User: What surface of the target does this nanobody cover?

Advisor: A helical face, mixing hydrophobic and charged side chains, on the lysozyme inhibitor LprI N-terminal domain-containing protein from Paracoccus sp. SM22M-07. None of these binders has been made or tested; structures and binding effects alike are computed.

User: Here is the target: MLPMLVKPALSQVQCPLPSMAECAIAFGTFSSQMSIDYCVSYLDHEYRNSIIEYVQCVDVDPSLSNAQKDRDTQYAISVYNQSIELFACRLRGDPIC

And the starting nanobody: QVQLQESGGGLVQPGGSLRLSCAASGRTSNTPAAGWFRQAPGKGREFVASITLSDGSTDYTDSVKGRFTISRDNAKNTMYLQMNNLKPEDTATYYCARRLLKSFGYGESYYDHWGQGTQVTVSS

Advisor: Numbering runs sequentially along each chain, with no antibody scheme. Every replacement is in the binder, and each round is compared with the parent sequence, the best design so far.

User: Is serine 29 to alanine, with leucine 100 to valine and phenylalanine 104 to leucine, an improvement?

Advisor: No, a large predicted step backward, with no reliable placement on the target. In the parent's CDR3 loop, Leu100 touches target Ile77, and Phe104 lies against target Val40, Leu43, Asp44, Ile84 and Phe87. Smaller side chains may fill these spaces poorly.

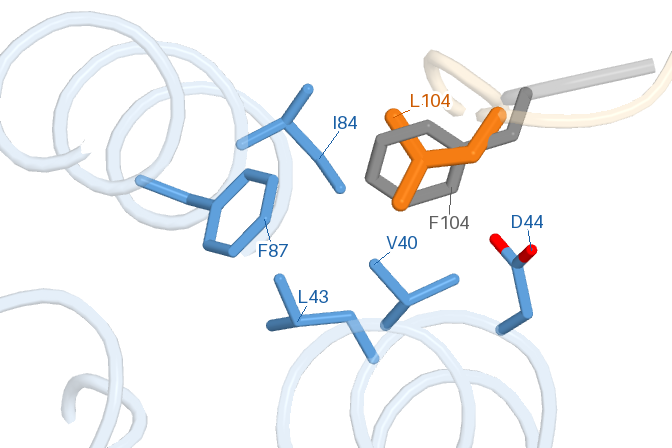
Phenylalanine 104 to leucine near target Val40, Leu43 and Phe87, with the old side chain gray, the new orange and target residues blue. In every panel, a dashed line is a polar contact in that particular model; the text goes by what most predictions agree on, which may be fewer bonds.

User: Summarise the effect of lysine 102 to methionine, phenylalanine 104 to asparagine and tyrosine 110 to tryptophan.

Advisor: Greatly reduced predicted binding, and no dependable pose. Methionine cannot make Lys102's salt bridge to target Glu85, asparagine lacks the hydrophobic ring, and tryptophan lacks the hydroxyl with which Tyr110 probably hydrogen-bonds to target Asp44. Any could matter.

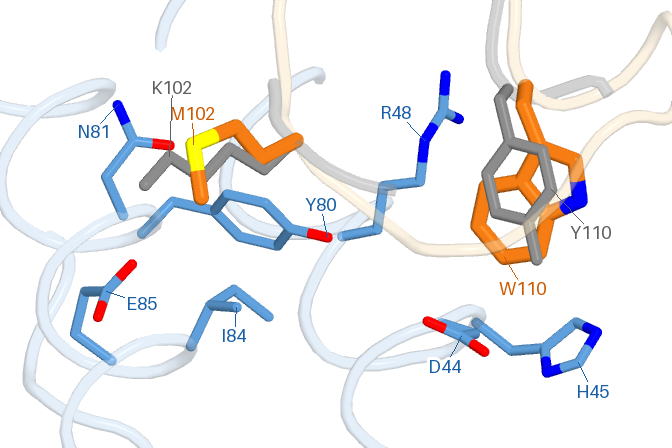
Lysine 102 to methionine and tyrosine 110 to tryptophan near target Asp44, Arg48 and Glu85.

User: Should I prioritize serine 29 to lysine, leucine 101 to valine and tyrosine 110 to tryptophan?

Advisor: No, predicted binding falls sharply and the pose is uncertain. Ser29 has no steady contact, but Leu101 nestles among target Arg48, Ile51, Ile77 and Tyr80, which the shorter valine may struggle to reach.

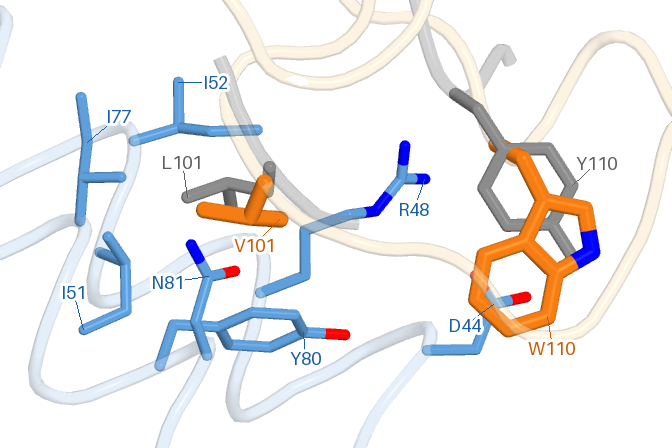
Leucine 101 to valine and tyrosine 110 to tryptophan near target Asp44, Ile51 and Tyr80.

User: Does binding improve with leucine 100 to isoleucine, lysine 102 to asparagine and tyrosine 110 to histidine?

Advisor: No, it is predicted to decline, again without a trustworthy pose. Asparagine gives up the charge facing target Glu85, and histidine may be too short to reach target Asp44.

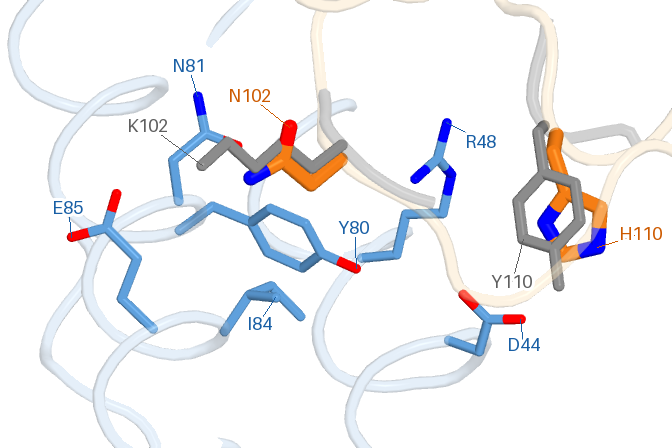
Lysine 102 to asparagine and tyrosine 110 to histidine near target Asp44 and Glu85.

User: Worse or better with threonine 31 to tyrosine, arginine 99 to isoleucine, lysine 102 to tryptophan and glutamate 108 to alanine?

Advisor: Better, by prediction, so this becomes the parent sequence. Position 102 loses its salt bridge, while its backbone keeps a hydrogen bond to target Arg48 and trades target Asn81 for Tyr80. Leu100 gains contact with target Val55, Leu101 with target Ile52, and Ser103 with target Arg48. Positions 31 and 108 make no steady contact, and 99 only grazes Arg48. Removing positive charges near that arginine may help the loop settle, but no replacement is isolated.

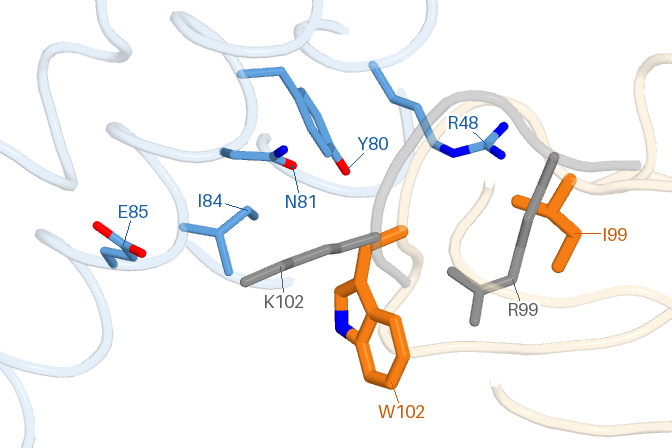
Lysine 102 to tryptophan and arginine 99 to isoleucine near target Arg48, Tyr80 and Glu85.

User: Is isoleucine 99 to arginine, with tryptophan 102 to lysine and serine 109 to glycine, an improvement?

Advisor: No, a major predicted setback, with no convincing pose. The positive charges return, and glycine may loosen the loop. The starting binder docks with both charges, so they alone cannot explain the lost pose.

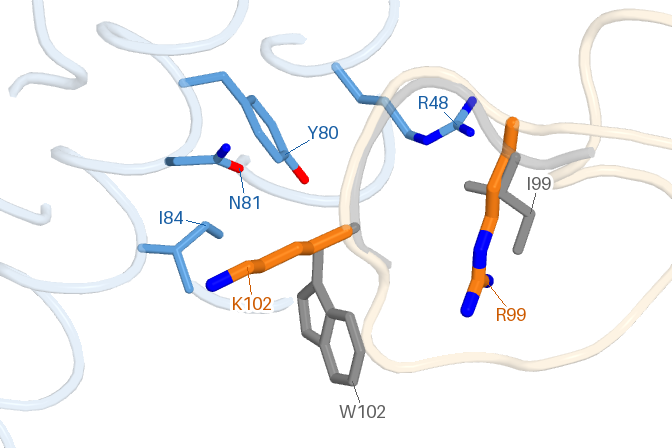
Tryptophan 102 to lysine and isoleucine 99 to arginine near target Arg48 and Tyr80.

User: Summarise arginine 27 to histidine, asparagine 30 to aspartate, serine 103 to asparagine and phenylalanine 104 to leucine.

Advisor: Much weaker predicted binding, with placement unresolved. Arg27, in CDR1, forms salt bridges with target Asp59 and Asp70. Histidine is shorter and mostly neutral, and Asp30 adds negative charge near that acidic patch, so CDR1 may suffer along with CDR3.

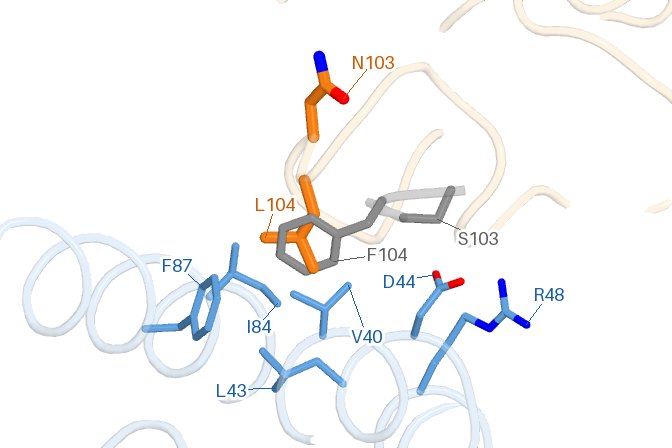
Phenylalanine 104 to leucine and serine 103 to asparagine near target Asp44, Arg48 and Phe87.

User: Should I prioritize arginine 27 to methionine, leucine 101 to tyrosine and aspartate 112 to glutamate?

Advisor: No, predicted binding drops steeply and no clear pose emerges. Methionine cannot form salt bridges, tyrosine may crowd Leu101's niche, and glutamate could shift Asp112's pairing with target Arg48.

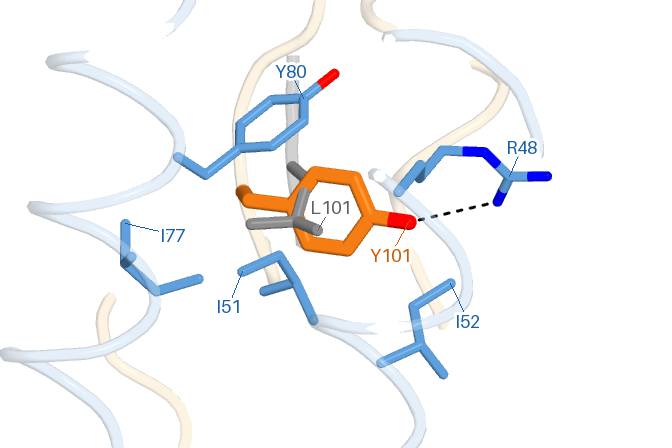
Leucine 101 to tyrosine near target Ile51, Ile52 and Ile77.

User: Does binding improve with arginine 27 to tyrosine, isoleucine 99 to tryptophan and tryptophan 102 to tyrosine?

Advisor: No, the predicted decline is large and the docking doubtful. Losing the charge facing target Asp59 and Asp70 is a plausible cause, as is added bulk beside target Arg48.

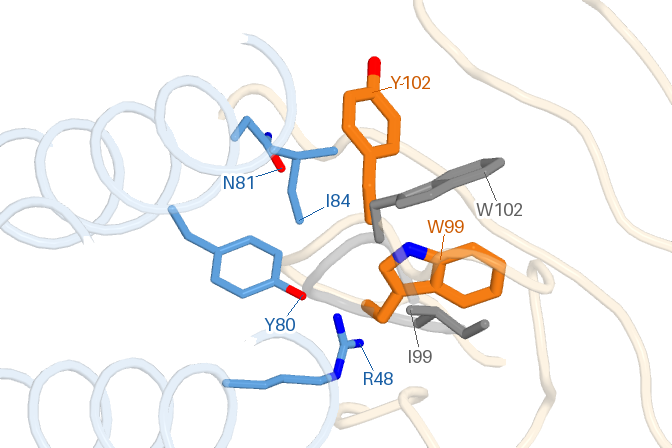
Tryptophan 102 to tyrosine and isoleucine 99 to tryptophan near target Arg48 and Tyr80.

User: Worse or better with isoleucine 99 to leucine, leucine 101 to phenylalanine and tyrosine 110 to phenylalanine?

Advisor: Far worse, the prediction says, with no settled pose. These look conservative, but a rigid ring at 101 may not fit among the target's isoleucines, and Phe110 has no hydroxyl for target Asp44.

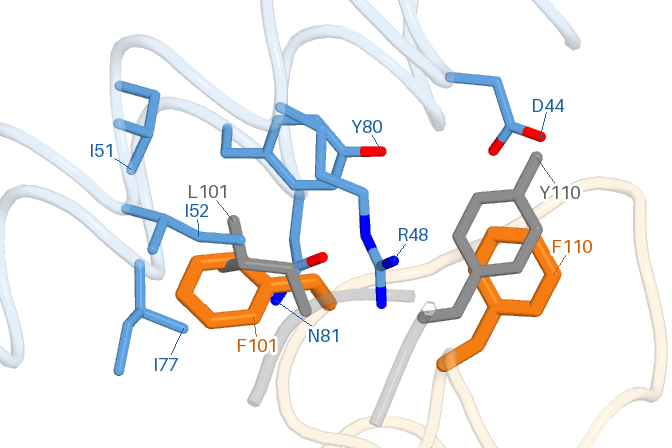
Leucine 101 and tyrosine 110, each to phenylalanine, near target Asp44, Ile51 and Ile77.

User: Is arginine 27 to histidine, with leucine 101 to phenylalanine, phenylalanine 104 to tryptophan and tyrosine 110 to leucine, an improvement?

Advisor: No, a big predicted step backward, without credible placement. The salt bridges, both hydrophobic contact sites and the hydrogen bond to target Asp44 are all altered together, so blame cannot be divided.

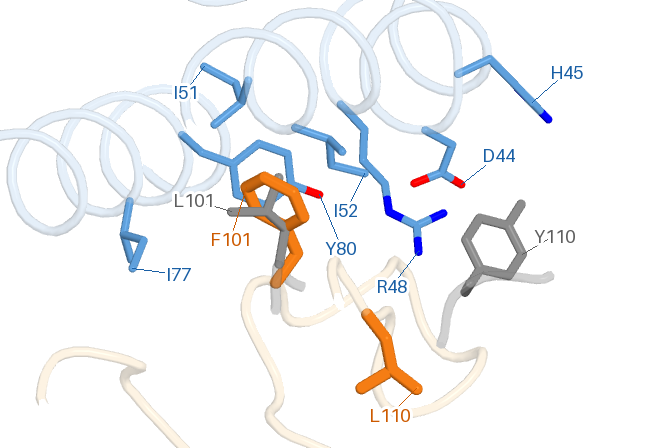
Leucine 101 to phenylalanine and tyrosine 110 to leucine near target Asp44, Arg48 and Ile51.

User: Summarise serine 29 to asparagine, serine 103 to asparagine and tyrosine 110 to arginine.

Advisor: Reduced predicted binding. Tyr110 lies against and hydrogen-bonds to target Asp44 and Arg48; Arg110 holds neither, perhaps repelled by the target's arginine. Asn29 and Asn103 only brush the surface. Leu100 loses target Val55, and Leu101 loses target Ile51 and its bond to Arg48. New contacts with target Gln74 and Asn81 apparently do not compensate.

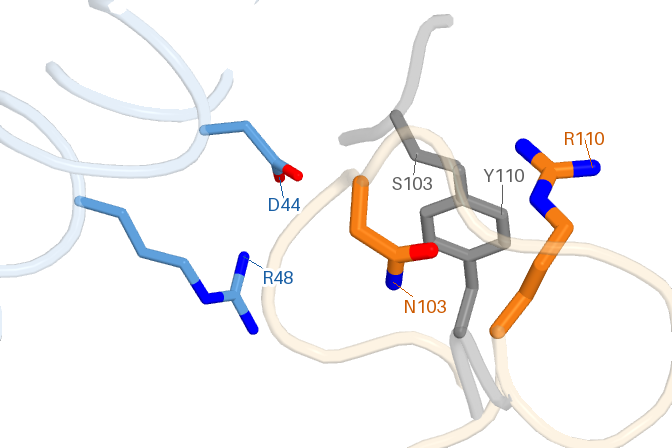
Tyrosine 110 to arginine and serine 103 to asparagine near target Asp44 and Arg48, with the old binder laid onto the new pose.

User: Should I prioritize arginine 27 to phenylalanine, phenylalanine 104 to asparagine and tyrosine 110 to alanine?

Advisor: No, predicted binding falls a long way and the pose is unreliable. This strips the charge from CDR1 and both rings flanking target Asp44, probably leaving too little grip.

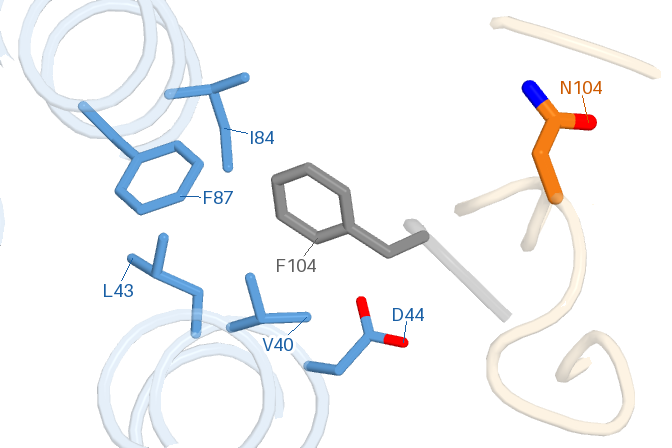
Phenylalanine 104 to asparagine near target Val40, Leu43 and Phe87, with the variant laid onto the earlier design's pose.

User: Does binding improve with serine 29 to alanine, proline 32 to tyrosine and serine 54 to aspartate?

Advisor: Yes, predicted binding improves, and this becomes the parent sequence. None of the new side chains steadily touches the target, and position 29 loses its faint contact with target Gln74. However, Arg27 gains a hydrogen bond to target Thr73, and Trp102 now rests on target Ile84. The benefit may come indirectly, through loop shape.

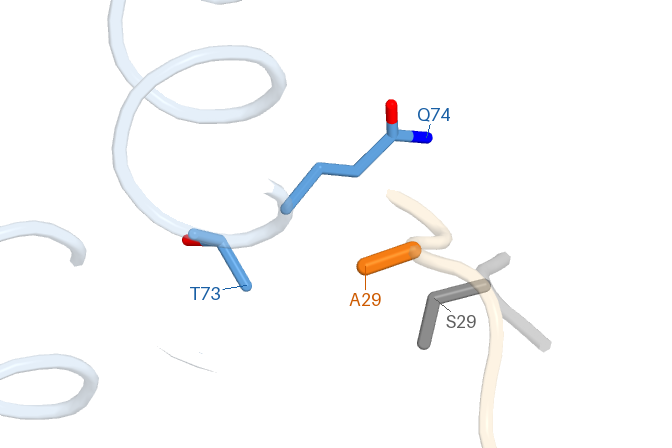
Serine 29 to alanine near target Thr73 and Gln74.

User: Worse or better with arginine 27 to methionine, alanine 29 to asparagine and phenylalanine 104 to glutamine?

Advisor: Much worse, as modelled. Met27 loses the salt bridges and all steady contact, and Asn29 adds none. Gln104 keeps target Asp44 but leaves target Val40, Leu43, Ile84 and Phe87, as expected of a polar side chain on a hydrophobic patch. Neighbouring Gly105 also loses its backbone bond to Asp44.

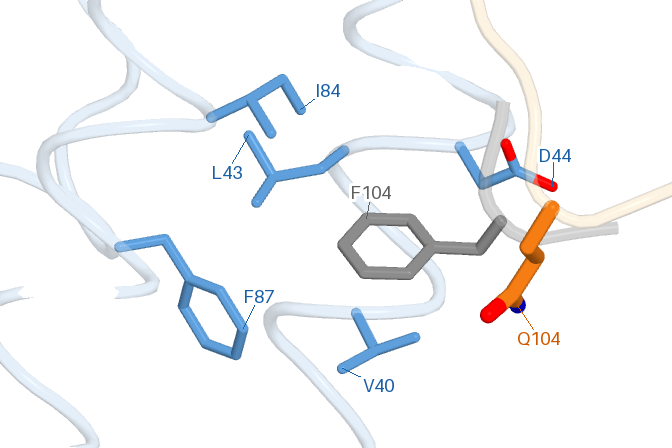
Phenylalanine 104 to glutamine near target Val40, Asp44 and Phe87.

User: Is tryptophan 102 to arginine, with phenylalanine 104 to leucine and tyrosine 110 to phenylalanine, an improvement?

Advisor: No, a predicted step backward. Arg102 loses the backbone bond to target Arg48. Leu104 retains most of the hydrophobic patch but misses target Ile84, and Phe110 stays in place without its hydrogen bond to target Asp44. Leu100 and Ser103 also lose contacts, though Asp112 pairs with Arg48. Since this variant docks, Leu104 or Phe110 alone need not explain the earlier lost poses.

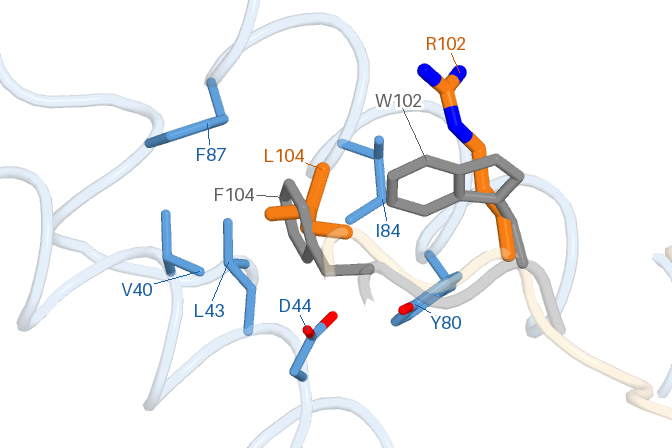
Phenylalanine 104 to leucine and tryptophan 102 to arginine near target Leu43, Tyr80 and Ile84.

User: Summarise threonine 52 to isoleucine, glycine 107 to aspartate and serine 109 to aspartate.

Advisor: Enhanced predicted binding, making this the parent sequence. None of these positions steadily contacts the target, before or after. Leu100 gains target Ile52, while Arg27 loses target Thr73 and Phe104 loses target Ile84. The contacts do not clearly explain the gain.

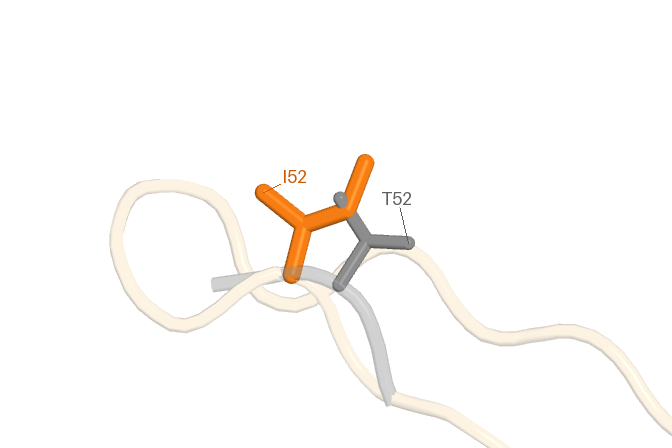
Threonine 52 to isoleucine, with no target residue close enough to draw.

User: Should I prioritize leucine 100 to lysine, tryptophan 102 to asparagine and tyrosine 110 to threonine?

Advisor: No, predicted binding falls heavily. Lys100 keeps target Ile77 but leaves target Ile52 and Val55, a poor setting for a charge. Thr110 loses target Asp44 and scarcely reaches target Arg48, while Arg27 loses target Asp59. Asn102 preserves its position's contacts, but new hydrogen bonds to target Asn81 and Glu85 do not rescue the design.

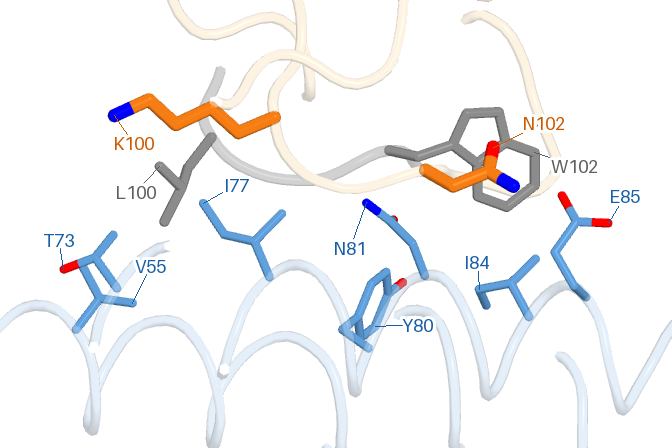
Tryptophan 102 to asparagine and leucine 100 to lysine near target Val55, Ile77 and Asn81.

User: Which design is best overall?

Advisor: The one combining rounds 5, 14 and 17, predicted to bind far better than the start, with a confidently modelled interface: QVQLQESGGGLVQPGGSLRLSCAASGRTANYYAAGWFRQAPGKGREFVASIILDDGSTDYTDSVKGRFTISRDNAKNTMYLQMNNLKPEDTATYYCARILLWSFGYDADYYDHWGQGTQVTVSS

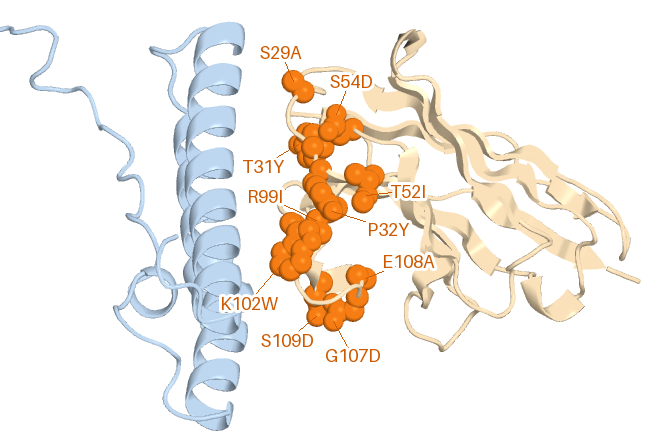
The final complex, with the target pale blue, the binder pale orange and side chains that differ from the start as orange spheres.

User: What does this target want from a binder?

Advisor: The predictions favor a hydrophobic CDR3 with polar anchors. Leu100 and Leu101 cover the target surface around Ile51, Ile52, Val55, Ile77 and Tyr80. Phe104 supplies a ring for target Val40, Leu43 and Phe87, and Tyr110 offers both a ring and a hydroxyl to the target's Asp44 and Arg48 region. Trp102 rests on target Ile84, and the backbone from 101 to 105 hydrogen-bonds to target Asp44, Arg48 and Tyr80. In CDR1, Arg27 provides a long, positive side chain for target Asp59 and Asp70, while Asn30 bonds to Asp70's backbone.

They disfavor removing the charge at 27, making 100 or 104 polar, resizing 101 and replacing Tyr110. Apart from position 102, the favorable replacements lie where direct contact is faint or absent. Because every round changes several residues, these preferences remain inferences.